# Nanobody design against NirD

The target is the nitrite reductase small subunit NirD from Actinomycetes.

Target sequence: MTVLTRETHSTAVETLTWTPVVEEHRLERDVGAAALLKGRHIALYRTWNDRLYASSNVDPDTGASVLSRGIVGESGGVPTIASPLLKAVFNLETGECLTNDELSVETYPVRVVDGIIQVGLDF

Starting nanobody, numbered sequentially along the chain: QVQLVESGGGLVQAGGTLKLSCAASGSTSNIYAMAWYRQAPGKQRELVASINSYGSTYYADSVKGRFTISKDNAENTLYLRMNSLKPEDTAVYYCKAYARRGDYTTQYWGQGTQVTVSS

Computed backbone of the complex, before any changes:
Amino acid sequence: MTVLTRETHSTAVETLTWTPVVEEHRLERDVGAAALLKGRHIALYRTWNDRLYASSNVDPDTGASVLSRGIVGESGGVPTIASPLLKAVFNLETGECLTNDELSVETYPVRVVDGIIQVGLDF
Amino acid sequence: QVQLVESGGGLVQAGGTLKLSCAASGSTSNIYAMAWYRQAPGKQRELVASINSYGSTYYADSVKGRFTISKDNAENTLYLRMNSLKPEDTAVYYCKAYARRGDYTTQYWGQGTQVTVSS
């Protein structure tokens, strides 16, 4: 019997392309930065304790590419970004909107290699 | 368009175990994350657990250590194994999928499956 389960080992969702974005020292704590990566508007964030996060920069409440200009924060130990426009608050680990479960943003894994922040994309 | 169908709910005694399933069909290639939500009578719907396409998981504090989310990508099926069930876990459980749509994201919800935990 051929092992037919191998599609679970080679799916596109498990393959990441790590895209370099910016030197880590250039991203200030509690500040967002926007980048265009593979045709998508992506926001990067650095928290006060040097954790890095990435999400779509598009505020789903308004359609505007503005989340990087919002307020980086925490709620109950969870890192958050509050939209600068209508104040929707998003969990940066999951992309869930804490104030409206009909809204969400995509989040992306982030790493640092040789001092360069990279974002993992599956597209 | 994505369709989500939950199954596996039912009546169980406190301390028991259930495994919920959510089968996704339709245009599933754009799904980047899936989640379980629940809504108890008179309460707001709340996130229980989520999993993204990279296998990273999140759990609400109220279920950590008791619930396990997983996804079979070949079958496009999301699971929630619920151990050590308590009466406060009684709720309708909803499957949710998050998908890319052009430059935006969109969400799909299942119809829900009832879980009742008797004391």

Every structure and outcome here is a computed prediction, and nothing has been measured in a laboratory.

## 1. Tyr54Ser

The first candidate swaps Tyr54 in the binder's CDR2 for serine, and it underperforms in silico by a wide margin. In the parent sequence, the tyrosine rests against the target's Leu16 and Pro109. With serine, the complex has no reliable pose. So short a side chain probably cannot cover that nonpolar patch, even though it keeps a hydroxyl.

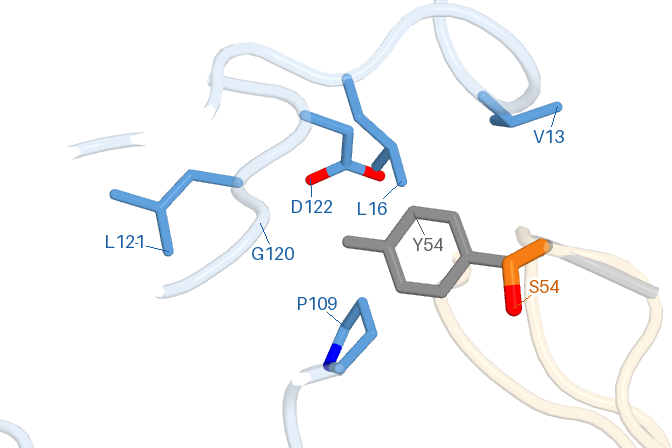
Tyr54Ser overlaid on the parent pose near target Leu16 and Pro109, with the old side chain gray, the new one orange and target residues blue. Each close-up shows one of several predicted models, with close polar atoms joined by dashes; the discussion ignores those that don't recur across predictions.

## 2. Tyr54Asn

Asparagine at the same CDR2 position is strongly disfavored by the calculation. Again no dependable binding mode is predicted. Asparagine is larger than serine, but its polar amide is a poor substitute for a ring against target Leu16 and Pro109. Together, the two swaps suggest that this site needs a broad hydrophobic surface.

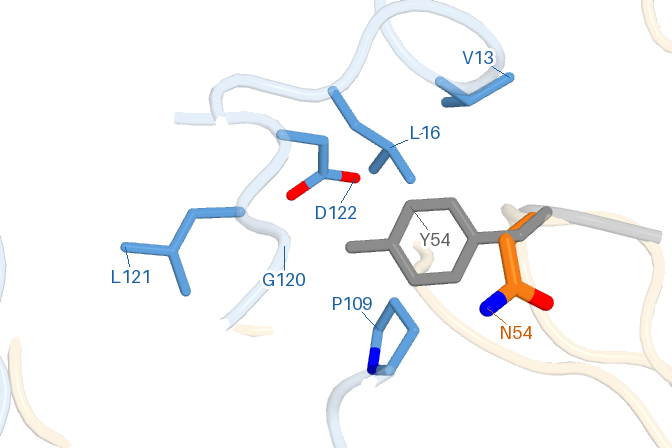
Tyr54Asn overlaid on the parent pose, with target Leu16 and Pro109 among the residues drawn.

## 3. Gln107Asp

Replacing Gln107 in CDR3 with aspartate is computed to be highly unfavorable. The glutamine hydrogen-bonds to target Ser104 and the backbone of target Glu102, and it lies against Glu102 and Leu103. The candidate cannot be placed on the target with confidence. Aspartate removes a hydrogen-bond donor and brings negative charge toward the target's Asp101 and Glu102, either of which could account for the loss.

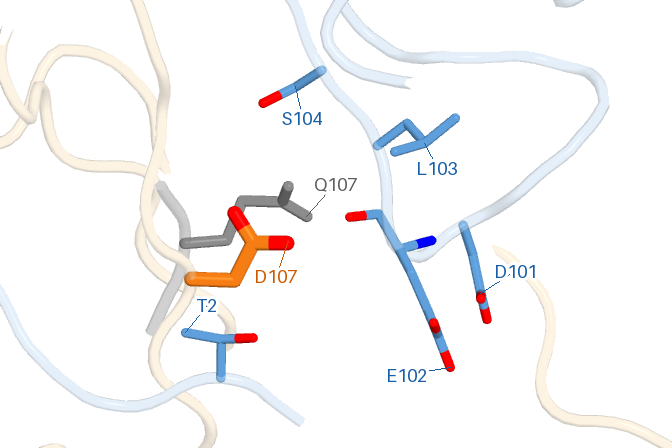
Gln107Asp beside the target segment from Asp101 to Ser104.

## 4. Arg100Lys

This candidate exchanges Arg100 in CDR3 for lysine and is far inferior by the score. The arginine forms salt bridges with target Glu106 and Asp122, while touching Glu106 and the like-charged target Arg40. Lysine preserves the charge, yet leaves the pose uncertain. The likely inference is that bridging both acids takes the reach and multiple donors of a guanidinium group.

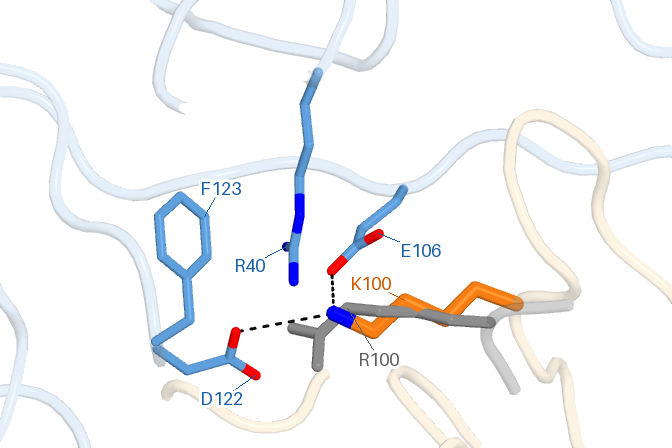
Arg100Lys with target Arg40, Glu106, Asp122 and Phe123.

## 5. Gly102Pro

Proline in place of the binder's Gly102, in CDR3, underperforms badly in silico. The glycine only grazes target Arg40, so lost contacts do little to explain why the candidate has no trustworthy pose. Proline restricts the backbone and lacks an amide hydrogen, and it may disturb the loop that presents the binder's Arg100.

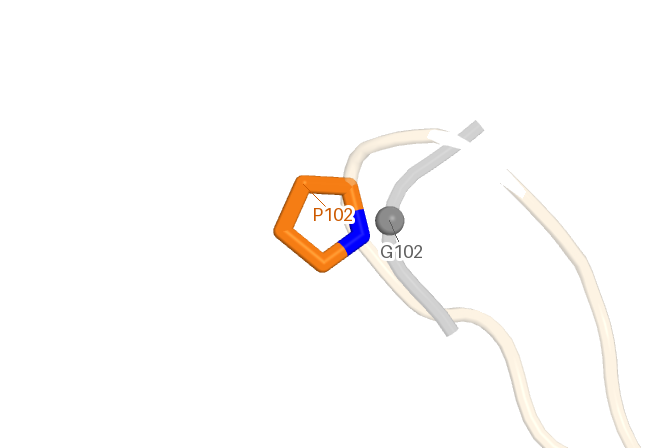
Gly102Pro, with no target residue near enough to be drawn.

## 6. Arg100Glu

Reversing the charge at binder position 100 is heavily disfavored by the calculation. No convincing complex emerges to replace the one in which arginine pairs with target Glu106 and Asp122. Glutamate could in principle pair with target Arg40, but it would also face two acids. Given the lysine result, this position seems to need both the charge and the shape of arginine.

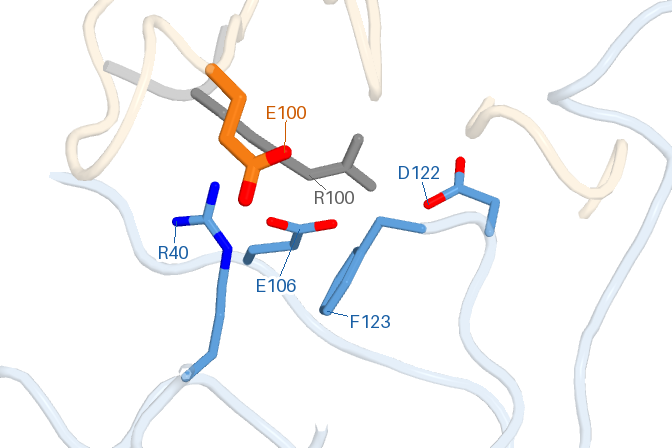
Arg100Glu overlaid on the parent pose near target Arg40, Glu106, Asp122 and Phe123.

## 7. Tyr32Arg

The swap of Tyr32 in CDR1 for arginine is computed to be very unfavorable in this parent sequence. The tyrosine lies against target Glu106, and the candidate yields no reliable arrangement of the two chains. An arginine beside a glutamate is chemically reasonable, so the contacts do not explain the result.

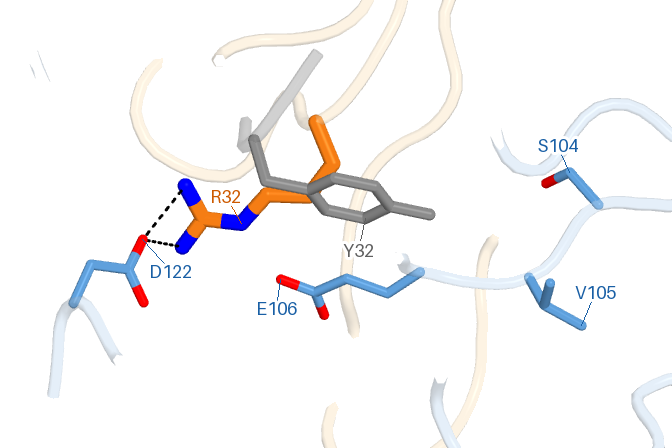
Tyr32Arg near target Ser104, Val105, Glu106 and Asp122.

## 8. Tyr98Gln

With glutamine replacing Tyr98 in CDR3, the candidate outperforms the parent sequence in silico. The tyrosine simply leans on target Ser104. Glutamine keeps that contact and adds hydrogen bonds to Ser104 and target Glu96.

Nearby, the binder's Lys96 gains a salt bridge with target Glu96, and both Lys96 and the framework's Tyr37 now press against that glutamate. Binder Gln107 loses touch with target Leu103. A slimmer, polar side chain probably suits this polar surface and lets its neighbors close in. Tyr98Gln is carried forward.

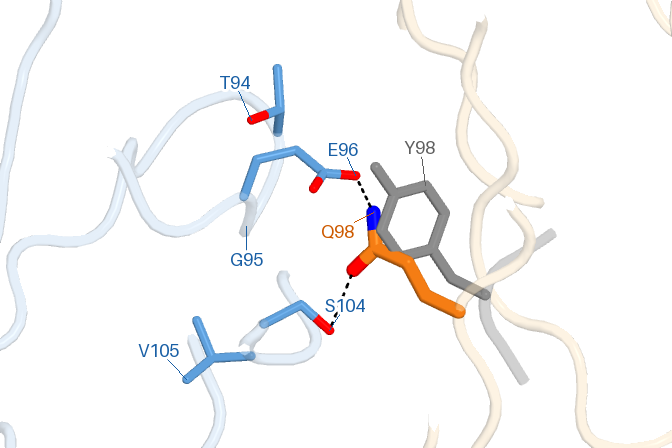
Tyr98Gln among target Thr94, Gly95, Glu96, Ser104 and Val105.

## 9. Gln107Asn

Shortening Gln107 in CDR3 to asparagine is favored by the calculation. In the current parent sequence, the glutamine touches target Glu102 and hydrogen-bonds to target Ser104. Asparagine retains the Ser104 bond and trades the packing for a hydrogen bond to the Glu102 backbone.

Elsewhere, binder Tyr32 gives up a hydrogen bond to target Ser104 and gains one to the backbone of target Glu106, while binder Thr105 loses its bond to the Ser104 backbone. The shorter amide may fit this site better. Aspartate is nearly the same size, so its earlier failure points to charge or a missing donor, although the parent differed. Gln107Asn joins the parent sequence.

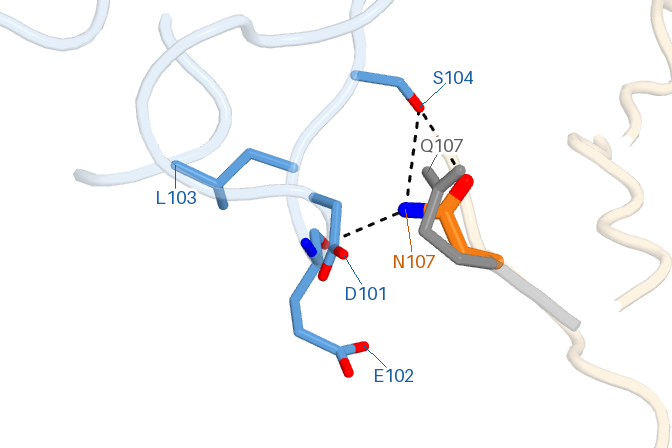
Gln107Asn with target Asp101, Glu102, Leu103 and Ser104.

## 10. Gly55Gln

Putting glutamine at Gly55 in CDR2 leaves the score essentially unchanged. The glycine just brushes target His9, and the glutamine finds no consistent partner. The position appears to lie at the rim of the interface, where a longer side chain has room but little to do. The parent sequence keeps glycine.

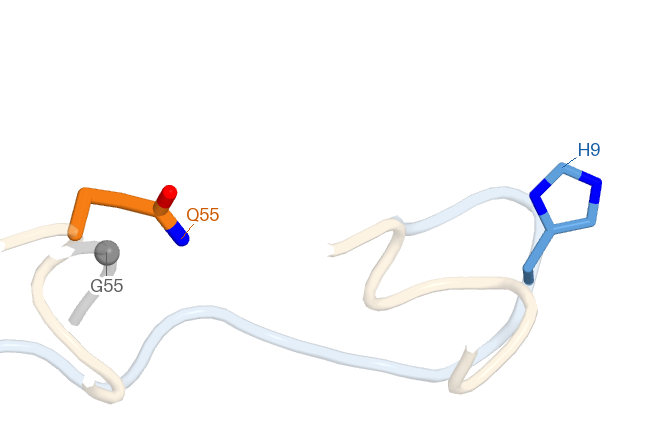
Gly55Gln near target His9.

## 11. Asn107Trp

Tryptophan in place of the new CDR3 asparagine is markedly inferior by the score. Asn107 hydrogen-bonds to target Ser104 and the backbone of target Glu102, whereas the candidate has no credible pose. A bulky indole probably cannot reproduce those bonds in the space available. Of the residues tried here, the small neutral amide fares best, and it stays.

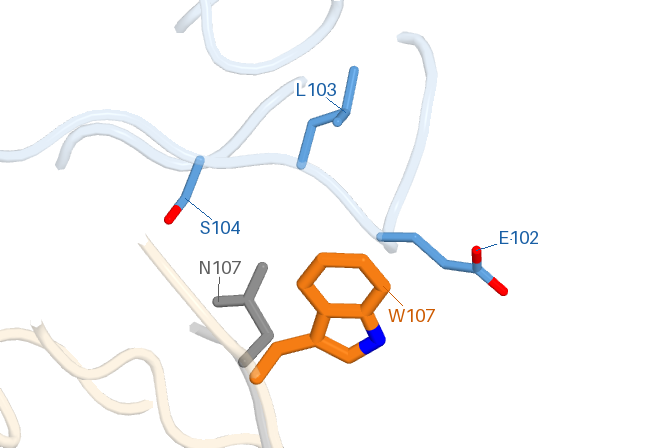
Asn107Trp beside target Glu102, Leu103 and Ser104.

## 12. Tyr32Arg

The CDR1 swap from candidate 7, now made alongside Gln98 and Asn107, is computed to be highly favorable. Tyr32 rests on target Glu106 and hydrogen-bonds to its backbone. Arginine gives up that bond, keeps the packing and forms salt bridges with both Glu106 and target Asp122, the same pair that binder Arg100 engages.

CDR3 adjusts too. Gln98 exchanges its hydrogen bond to target Ser104 for one to the backbone of target Thr94. Binder Tyr104 reaches target Val58, and binder Thr105 regains its bond to the Ser104 backbone. Arg100 no longer packs against Glu106.

The added salt bridges plausibly drive the predicted gain, but the same swap fared very poorly in the starting sequence. Its value therefore depends on Gln98, Asn107 or both, perhaps because they steady a pose that the arginine can use. Tyr32Arg is carried forward.

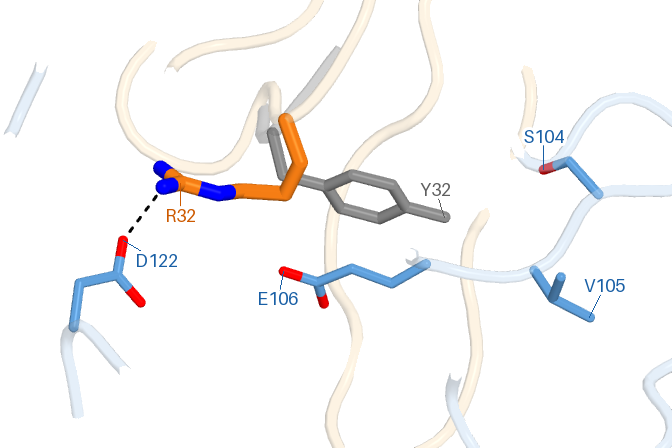
Tyr32Arg with target Ser104, Val105, Glu106 and Asp122.

## 13. Gln98His

Histidine at CDR3 position 98 performs about as well in silico as glutamine. Gln98 hydrogen-bonds to target Glu96 and the Thr94 backbone and touches target Ser104. Histidine loses the Thr94 bond, but bonds to both Glu96 and Ser104 and packs against Gly95 and Ser104.

In CDR2, Ser50 and Asn52 pick up contacts with target Thr94, and Asn52 bonds to the backbone of target Glu93. Meanwhile, binder Tyr58 loses its packing on Thr94, and binder Tyr37 and Lys96 lose theirs on Glu96. These changes seem to cancel, suggesting that either moderately sized polar residue serves. Glutamine is retained.

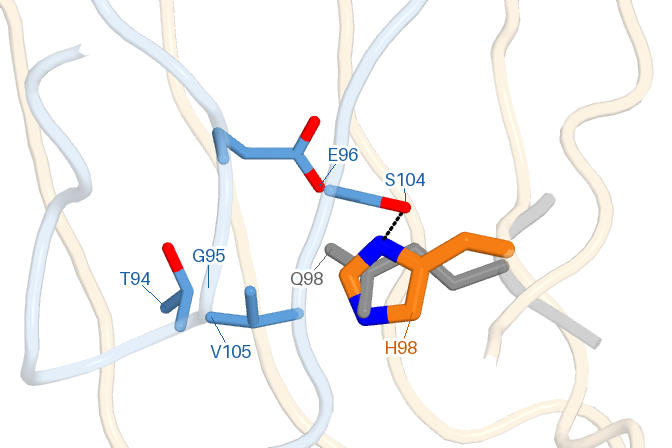
Gln98His among target Thr94, Gly95, Glu96, Ser104 and Val105.

## 14. Gly102Phe

The calculation is indifferent to phenylalanine at the binder's Gly102. In this parent sequence, the CDR3 glycine hydrogen-bonds through its backbone to target Arg40. Phenylalanine does the same, and its ring adds no contact. Binder Lys96 gains a bond to the backbone of target Leu103, while binder Tyr104 slips off target Val58 and Gly63. The swap is not adopted.

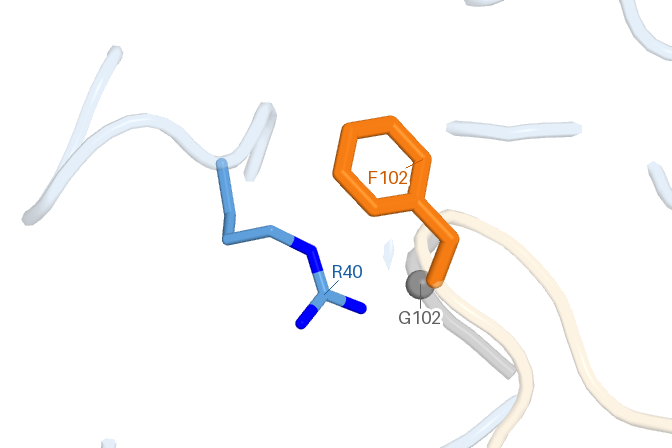
Gly102Phe next to target Arg40.

## 15. Lys96Met

Changing Lys96, at the base of CDR3, to methionine makes a candidate that greatly underperforms in silico. The lysine lies against target Glu96, forms a salt bridge with it and hydrogen-bonds to the backbone of target Asp101. Methionine makes no lasting contact with the target.

Binder Asn107 also shifts its backbone partner from target Glu102 to Asp101 and Leu103. Since methionine is similar in length to lysine, the missing charged amine is the likeliest cause of the drop. Lysine stays.

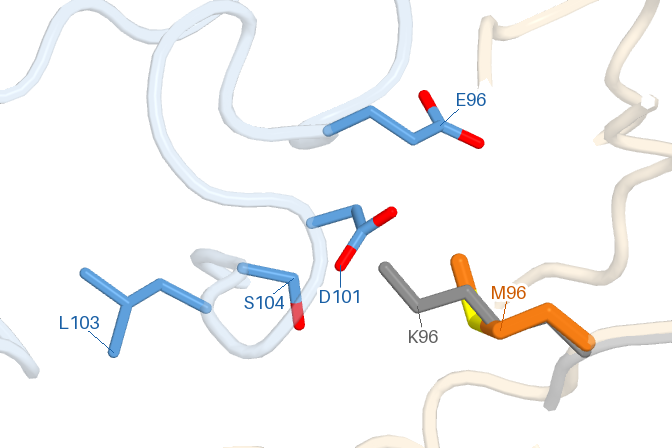
Lys96Met with target Glu96, Asp101, Leu103 and Ser104.

## 16. Gly102Asn

Asparagine at the binder's Gly102 is computed to be neutral. The backbone hydrogen bond to target Arg40 persists, and the new amide contributes no contact of its own. As with phenylalanine, the main chain seems to do the work at this point in CDR3, and the parent sequence is unchanged.

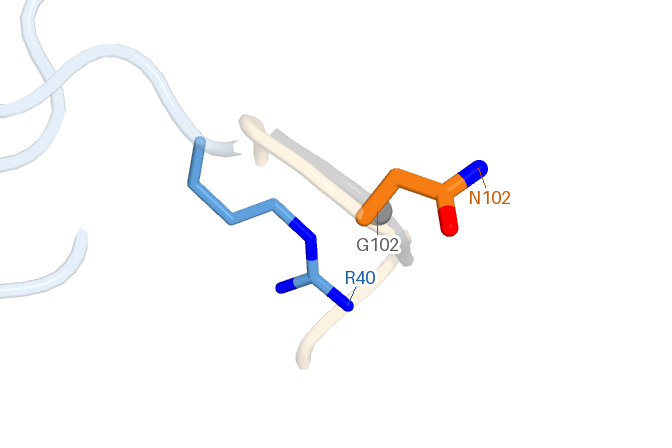
Gly102Asn next to target Arg40.

## 17. Gly55Ala

By the score, alanine at CDR2 position 55 is on a par with glycine. The glycine now makes only glancing contact with target Glu7, and alanine has no steady partner. With neither a short nor a long side chain making a difference, this position appears to contribute little. Glycine remains.

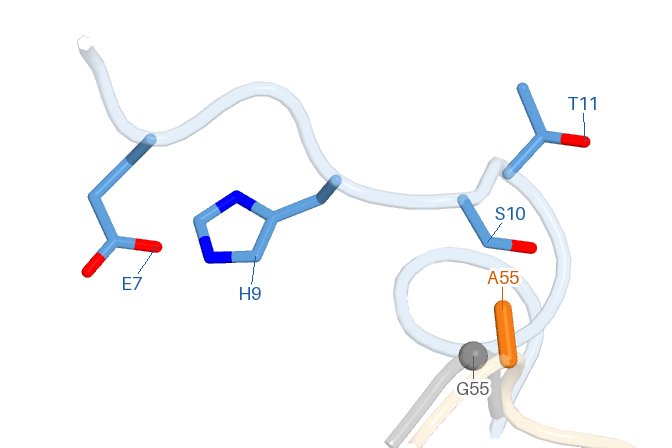
Gly55Ala near target Glu7, His9, Ser10 and Thr11.

## 18. Gly102Ser

Serine at the binder's Gly102 is neither favored nor disfavored by the calculation. It preserves the backbone bond to target Arg40, although binder Tyr104 again loses contact with target Val58 and Gly63. This CDR3 position thus accepts small, polar and aromatic side chains. Proline, tried in the starting sequence, is the exception, which fits a backbone effect. The swap is not kept.

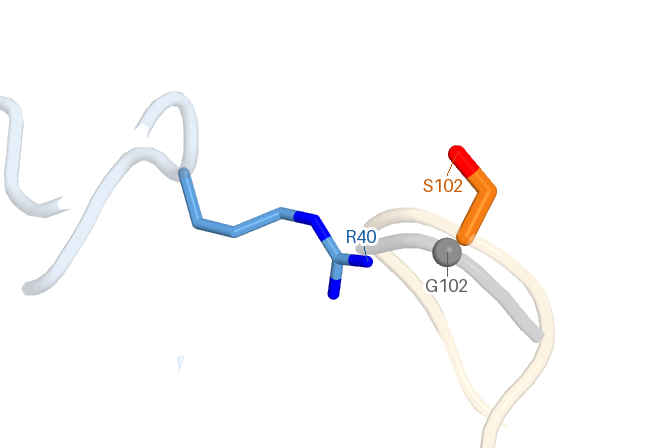
Gly102Ser next to target Arg40.

## The final design and what the target wants

The best design overall is candidate 12, which carries Tyr32Arg, Tyr98Gln and Gln107Asn. It is far superior to the starting nanobody by the score, and its interface is predicted with confidence.

Final sequence: QVQLVESGGGLVQAGGTLKLSCAASGSTSNIRAMAWYRQAPGKQRELVASINSYGSTYYADSVKGRFTISKDNAENTLYLRMNSLKPEDTAVYYCKAQARRGDYTTNYWGQGTQVTVSS

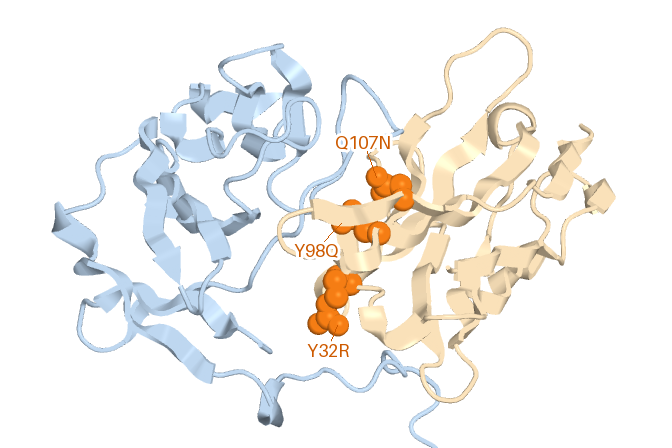
The final complex, with the target pale blue, the binder pale orange and the side chains that differ from the start shown as orange spheres.

The predictions favor positive charge placed against the target's acidic residues. Binder Arg100 and Arg32 share target Glu106 and Asp122, though Arg32 helps only in the background containing Gln98 and Asn107. Binder Lys96 pairs with target Glu96. Framework Arg45 forms modelled salt bridges with target Asp101 and Glu102, but its importance is untested.

Along the target's polar surface from Thr94 to Ser104, the predictions favor compact hydrogen-bonding side chains: glutamine or histidine at binder position 98, and asparagine at 107. The nonpolar patch at target Leu16 and Pro109 prefers the binder's Tyr54 to either smaller polar residue tried. Binder positions 55 and 102 tolerate several side chains without benefiting from them.

The swaps to avoid, on these predictions, are serine or asparagine at binder position 54, methionine at 96, lysine or glutamate at 100, proline at 102, and aspartate or tryptophan at 107. Most were tried only in the starting sequence, and position 32 shows that an outcome can reverse once other parts of the interface change.